Student: The target is an Hpt domain-containing protein: MGEVLNREELMARVDNDLELLGELIELYREDAPELLEQVRKAIEEHHGPNLKHYAHTLKGAVGNFCAQRAYELAYKLEKAGAENDFSTAAQDYQALVEELQRVEQALDGLASECAAGSSV

The starting nanobody is: QVQLVESGGGLVQPGGSLRLSCAASGFIFGLPEMGWYRQAPGKQRELVARFLPFGSPNYADSVKGRFTISGDNAKNTVYLQMNSLKPEDTAVYYCNAEVFLSLRSGEIVDYWGQGTQVTVSS

This is the structural model for those sequences.
Amino acid sequence: MGEVLNREELMARVDNDLELLGELIELYREDAPELLEQVRKAIEEHHGPNLKHYAHTLKGAVGNFCAQRAYELAYKLEKAGAENDFSTAAQDYQALVEELQRVEQALDGLASECAAGSSV
Amino acid sequence: QVQLVESGGGLVQPGGSLRLSCAASGFIFGLPEMGWYRQAPGKQRELVARFLPFGSPNYADSVKGRFTISGDNAKNTVYLQMNSLKPEDTAVYYCNAEVFLSLRSGEIVDYWGQGTQVTVSS
């Protein structure tokens, strides 16, 4: 079982730029709730194309933070949408919700570091 | 800007092998999905293989079992090992990187290489 996000890899990919990381966290927090709601709606409606689209977008969003498990769950939902196969979608969605809550906790810690570093 | 540089194309006999590589230059946020497309004369460009940072590769049916995609996430580089090549594989092979630049609006940007020619001829 991996960590919620790979901090070492994330810091390397943003070149240790705490200001950039803080901006990415804010953008994620502005957009992620709507993306997750659209995934939920697409599952409820059995709307394959929308599930594929919104899960793909959410996959990219969590991938930017090197959050491997969240990425894998979003990818599973993306494939479900592409294949029009909803047989496990509700369970996978619930697992994704739980993992995104862990991602939010990890981002809270990082956001505090970014604010402390840039509040000078 | 991000630029993709392909290499490894050439002329090979049927049954032969080639290994393509594609390296992204420039700064990329996150972990791009990279892959290979090909376009034969008079045909539309088609997917060959996609490399996923945290998932199993995708392959076109026509290349499954013969082609293998692999990648190095730290270097933003992908490789395509092409074995048991057939005349039907003759095409220009293009590297693609799908980069998620903006969480707002779901903007995804595709970068493309200039292509490398693969010719399979007896």

Tutor: All structures and binding outcomes here are computed predictions, not measurements.

Student: Numbering sequentially along each chain, the first mutation is E98L in the binder's CDR3, where Glu98 hydrogen-bonds to target His56. What happens?

Tutor: Computed binding goes down, so Glu98 stays. The mutant cannot be placed reliably on the target, leaving its contacts unknown. Leucine's side chain cannot hydrogen-bond, which suggests that the polar link to His56 matters.

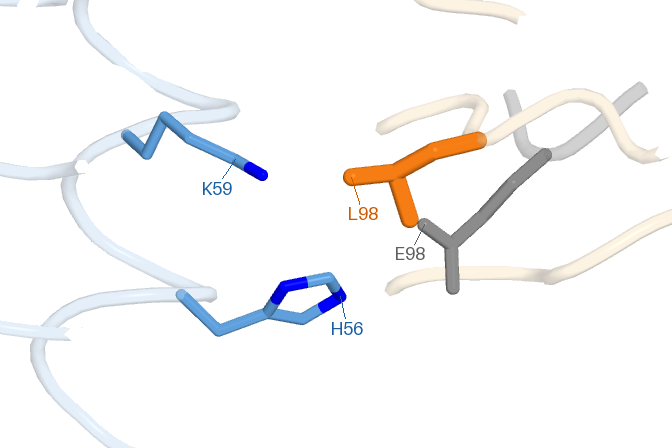
E98L is shown with the old side chain gray, the new one orange, and target His56 and Lys59 blue. Throughout, dashed lines are the polar contacts of just the one model drawn; only those that persist from model to model count as bonds in the text.

Student: Arg104 in CDR3 forms a salt bridge with target Glu30, and meets target Asp31 through packing and a backbone hydrogen bond. What does R104H do?

Tutor: Predicted affinity is about the same, and the starting sequence remains the working design. His104 finds no steady partner, binder Leu103 loses some packing, and binder Ser102 picks up target Leu27. The salt bridge seems dispensable, perhaps because water competes for those charges.

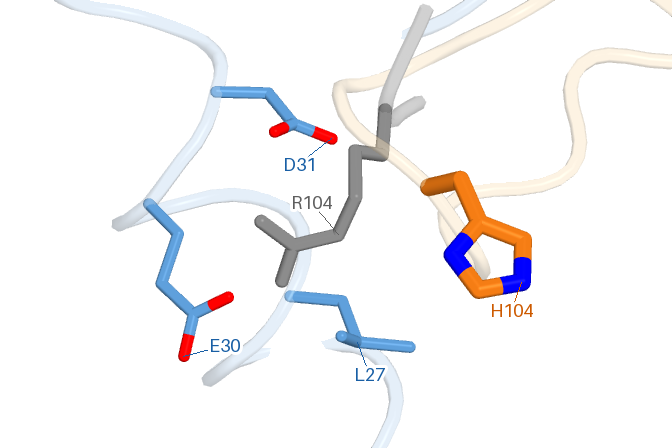
R104H appears with target Leu27, Glu30 and Asp31.

Student: In CDR1, Pro32 only grazes target Arg13. How about P32I?

Tutor: Predicted affinity rises sharply, and this becomes the working design. Ile32 rests against target His56 and Gly60. Binder Gly30 and Leu31 let go of Arg13, and Leu31 gains a backbone hydrogen bond to target Asn64. Glycine leaves a stretch of helix surface uncovered, which the branched side chain probably fills. Removing proline may also let the loop settle differently.

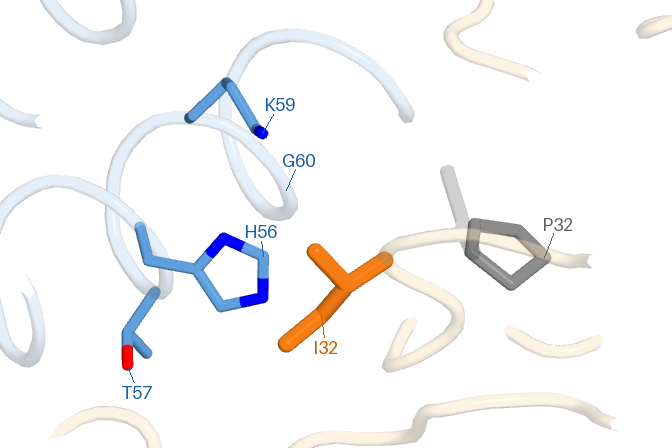
P32I is seen near target His56 and Gly60, with the old binder laid onto the new pose.

Student: Ser105 in CDR3 lies just within reach of target Tyr54. What comes of S105T?

Tutor: Computed binding hardly moves, so serine is kept. Thr105 only brushes target His53 and Tyr54, apparently leaving its extra methyl group little to cover.

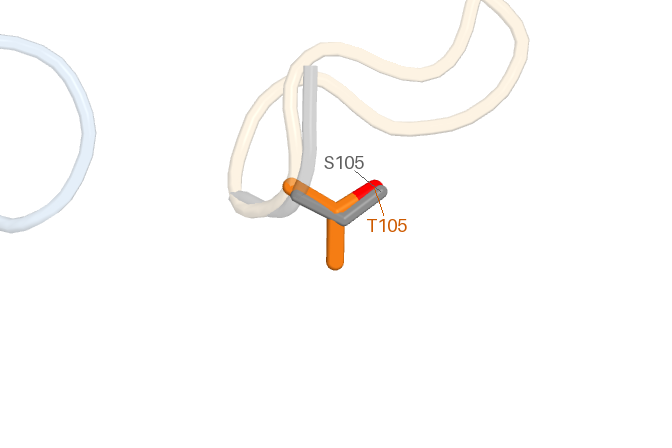
S105T is shown with no target residue near enough to draw.

Student: The next design pairs P53S in CDR2 with I108F in CDR3. Pro53 sits against target Tyr71, and Ile108 against target His53. How does it fare?

Tutor: The pair is predicted to destabilize the complex greatly, and neither is kept. The binder shifts, with Ser53 hydrogen-bonding to target Glu9 and Phe108 lying on target His56 and Gly60. Binder Ile32 loses His56, so the two side chains may compete for one patch, but this design cannot separate the mutations' effects.

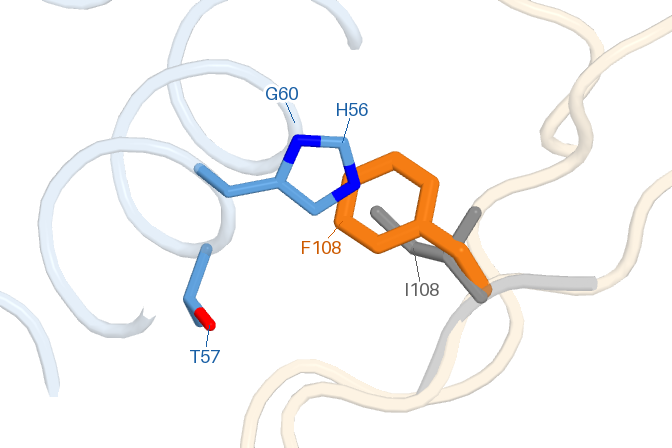
I108F is drawn with target His56, Thr57 and Gly60, with the old binder overlaid on the new pose.

Student: And P53S alone, replacing the ring that touches target Tyr71?

Tutor: Computed binding again drops steeply, so Pro53 stays. The pose moves, Ser53 scarcely reaches target Glu9 and Arg13, and CDR1 loses contacts with target Asn64 and Phe65. Proline likely supplies both a nonpolar face for the tyrosine and a rigid backbone that helps position the binder.

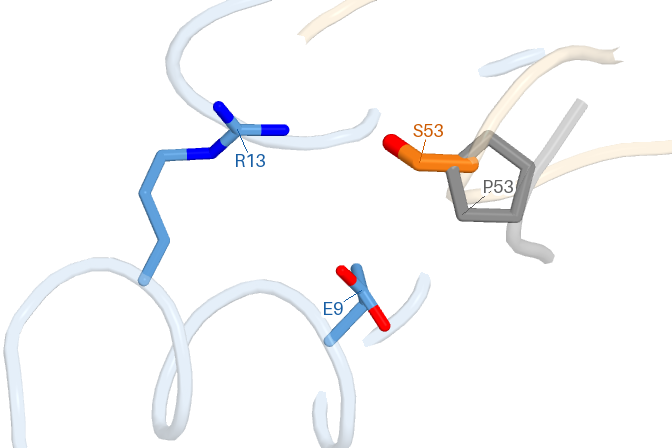
P53S is shown beside target Glu9 and Arg13, with the old binder superimposed on the new pose.

Student: Its neighbor Phe54 lies against target Gly63, Cys66, Gln68 and Tyr71. What about F54Y?

Tutor: There is little change in predicted affinity, and the working design keeps phenylalanine. Tyr54 retains that packing except at Gly63 and hydrogen-bonds to target Glu9. The bond may only repay the cost of taking the polar groups out of water.

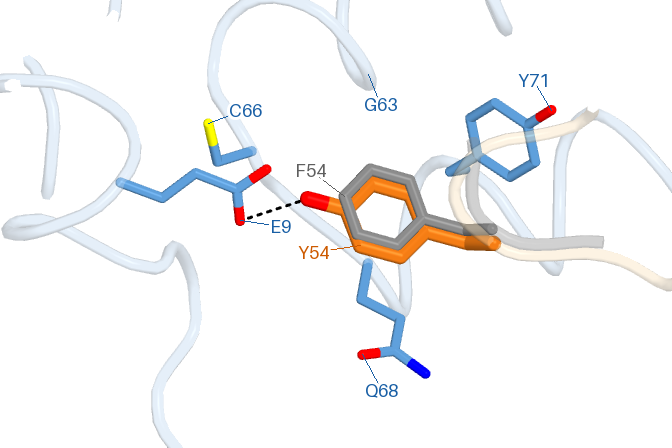
F54Y appears among target Glu9, Gly63, Cys66, Gln68 and Tyr71.

Student: Also in CDR2, Leu52 leans on target Tyr75. What does L52Y give?

Tutor: Predicted affinity falls, so leucine remains. Tyr52 still touches Tyr75, and the contacts do not explain the loss. The larger, stiffer ring may simply fit less comfortably.

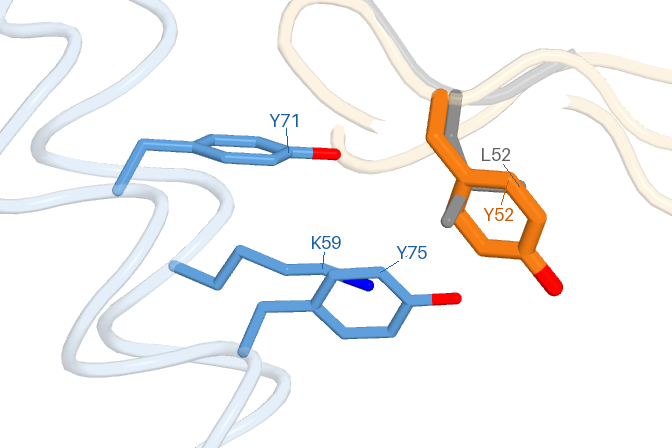
L52Y is pictured with target Lys59, Tyr71 and Tyr75.

Student: Phe29 in CDR1 contacts target Leu24, Asn64 and Phe65, with a backbone hydrogen bond to Asn64. How does F29Y compare?

Tutor: Computed binding is essentially level, and the mutation is set aside. Tyr29 keeps Leu24, Phe65 and the backbone bond. The aromatic ring probably does the work on this nonpolar patch, with the hydroxyl adding little.

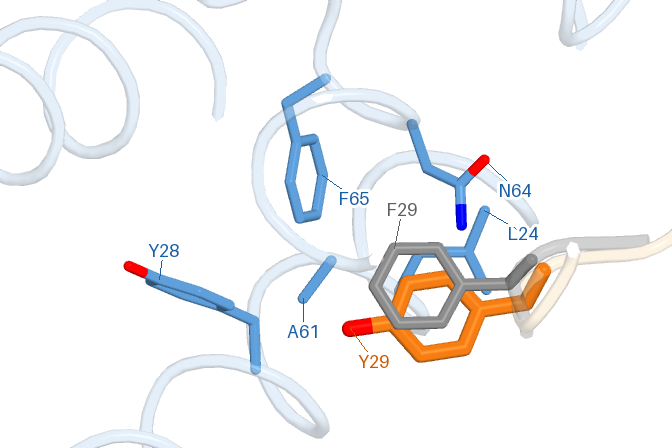
F29Y is shown near target Leu24, Asn64 and Phe65.

Student: Now I32P comes with F54Y. Binder Ile32 covers target His56 and Gly60, while Phe54 covers the patch around target Cys66 and Tyr71. What is the result?

Tutor: Computed binding goes down, and the working design stands. Tyr54 again bonds to target Glu9, but Pro32 merely skims target Arg13. CDR1 returns toward that arginine, and Leu31 loses its bond to target Asn64. Since F54Y alone is neutral, losing Ile32 is the likely cause.

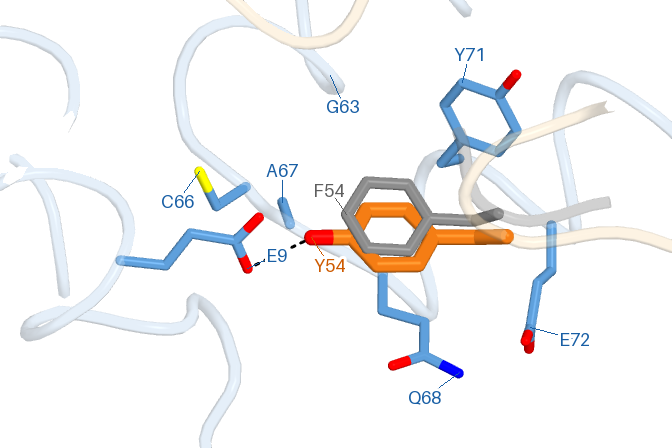
F54Y from this pair is drawn with target Glu9, Cys66, Gln68, Tyr71 and their neighbors.

Student: Phe100 in CDR3 presses on target Thr57 and Ala61. What happens with F100I?

Tutor: It is predicted to stabilize the complex and joins P32I in the working design. Ile100 touches the same residues, while new backbone hydrogen bonds link binder Gly30 to target Asn64 and binder Gly106 to Thr57. Some contacts elsewhere disappear, but the smaller side chain plausibly lets the loops lie closer to the helix.

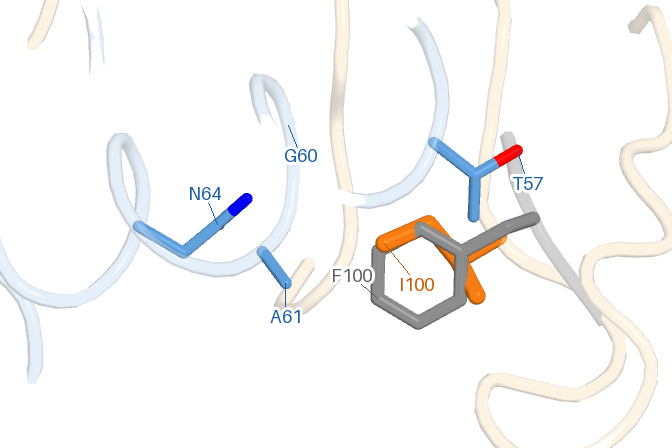
F100I appears beside target Thr57, Gly60, Ala61 and Asn64.

Student: What about L31I together with F54Y? Binder Leu31 makes a backbone hydrogen bond to target Asn64, and Phe54 still meets target Gly63, Cys66, Gln68 and Tyr71.

Tutor: Predicted affinity rises, and both mutations are carried forward. Ile31 keeps the backbone bond, Tyr54 adds its bond to target Glu9, and binder Leu103 regains target Ala61. Isoleucine branches near the backbone and may steady CDR1. However, F54Y's neutral result comes from an earlier working design, so neither mutation can take sole credit.

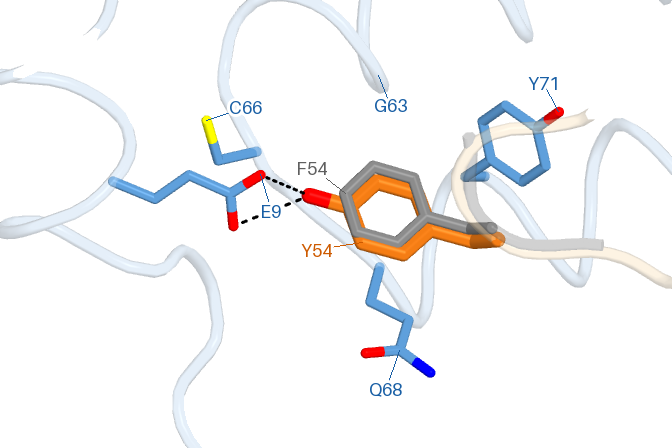
F54Y, made alongside L31I, is shown with target Glu9, Gly63, Cys66, Gln68 and Tyr71.

Student: Another design combines I31R and I100T. Ile31 has that backbone bond to target Asn64, and Ile100 rests on target Thr57 and Ala61. How does it do?

Tutor: Predicted affinity falls a long way, so both isoleucines stay. Arg31 forms a salt bridge with target Glu9 but also approaches the positively charged target Arg13. Thr100 holds no lasting contact. Charge repulsion and lost nonpolar packing could both contribute, in unknown shares.

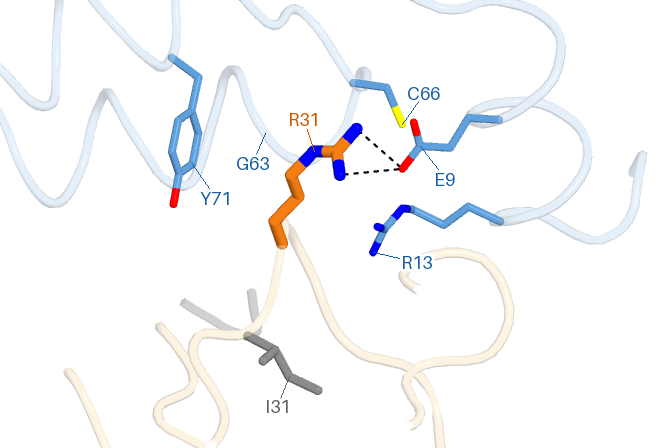
I31R is seen near target Glu9 and Arg13, with the old binder laid onto the new pose.

Student: Gly106 in CDR3 makes backbone hydrogen bonds to target His53 and Thr57. What does G106W do?

Tutor: It is predicted to destabilize the complex severely, and glycine is retained. Trp106 spreads across target Asp31, Leu35, Thr57 and Ala61, while binder Ile100 loses Thr57 and Ala61. The bulky ring seems to gain its contacts by displacing a side chain that already fits.

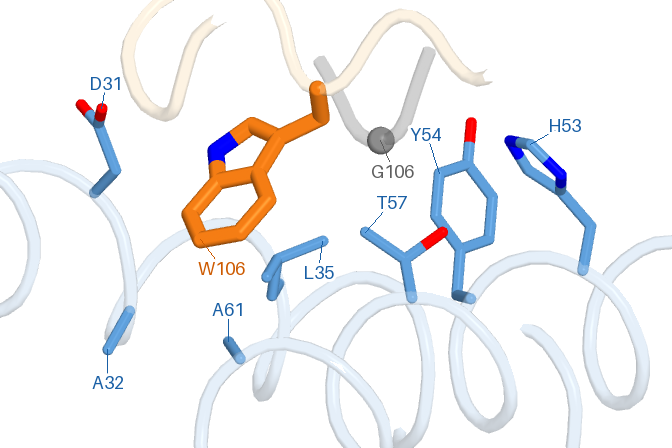
G106W is pictured with target residues including Asp31, Leu35, His53, Thr57 and Ala61.

Student: In the same loop, Leu103 nestles among target Tyr28, Asp31, Ala32, Leu35 and Ala61. What about L103Y?

Tutor: Computed binding goes down, leaving the working design as it is. Tyr103 reaches target Leu27 but gives up Ala32 and Leu35, and binder Arg104 loses a hydrogen bond to the backbone of target Glu30. A flat ring probably matches this site less well than branched leucine.

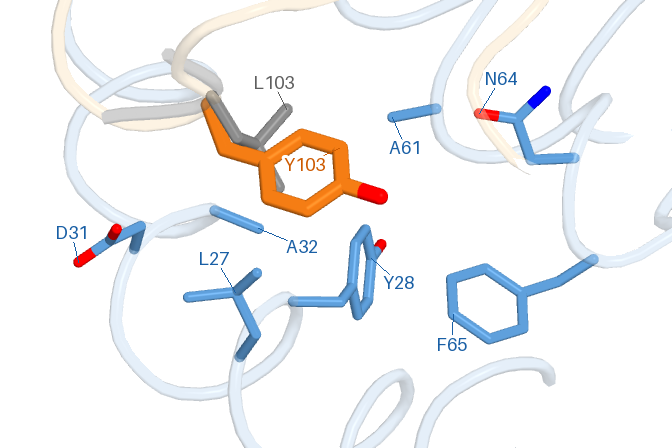
L103Y is shown near target Leu27, Tyr28, Asp31, Ala32 and Ala61.

Student: And L103N, replacing the same leucine in the site around target Tyr28 and Leu35?

Tutor: The fall in predicted affinity is large, so Leu103 stays. Asn103 makes only glancing contact with target Leu27 and Asp31. Asparagine is near leucine in size but polar. Together with the milder loss for tyrosine, this suggests that the site needs nonpolar character as well as a suitable shape.

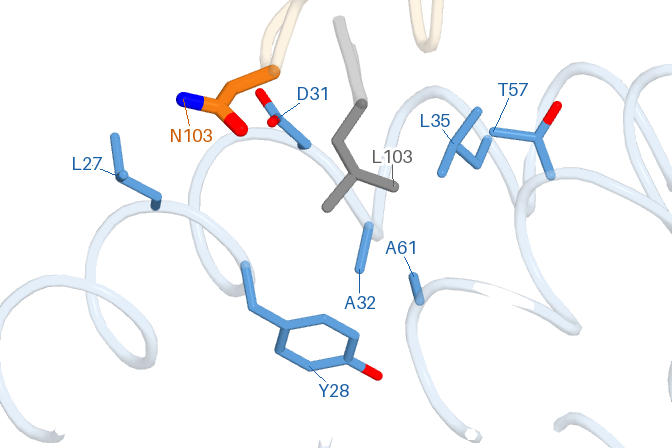
L103N appears with target residues including Leu27, Tyr28, Asp31 and Leu35.

Student: Which design comes out best overall?

Tutor: The one carrying L31I, P32I, F54Y and F100I. Its computed binding is far above that of the start, and its interface is modelled with confidence.

Its sequence is: QVQLVESGGGLVQPGGSLRLSCAASGFIFGIIEMGWYRQAPGKQRELVARFLPYGSPNYADSVKGRFTISGDNAKNTVYLQMNSLKPEDTAVYYCNAEVILSLRSGEIVDYWGQGTQVTVSS

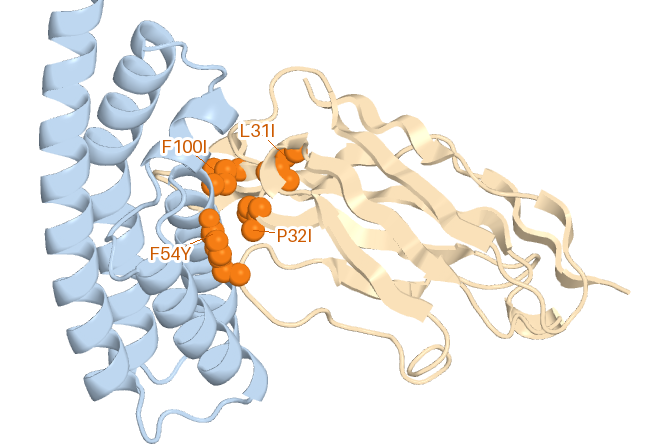
The whole final complex shows the target in pale blue, the binder in pale orange, and side chains that differ from the start as orange spheres.

Student: So what does this target want from a binder?

Tutor: The predictions favor medium-sized, branched nonpolar side chains against its helices: Ile32 on target His56 and Gly60, Ile100 on target Thr57 and Ala61, and Leu103 among target Tyr28, Ala32 and Leu35. In CDR2 they favor Leu52 on target Tyr75 and Pro53 on target Tyr71. Binder positions 29 and 54 accept phenylalanine or tyrosine, with Tyr54 favored in combination with Ile31.

They also favor keeping the hydrogen bond from binder Glu98 to target His56, along with the backbone bonds from CDR1 to target Asn64 and from Gly106 to target His53 and Thr57. The substitutions tried at binder positions 104 and 105 matter little. The predictions argue against aromatic bulk at binder positions 52, 100, 103 and 106, proline at 32, small polar residues at 53 and 103, and the pairing of Arg31 with Thr100.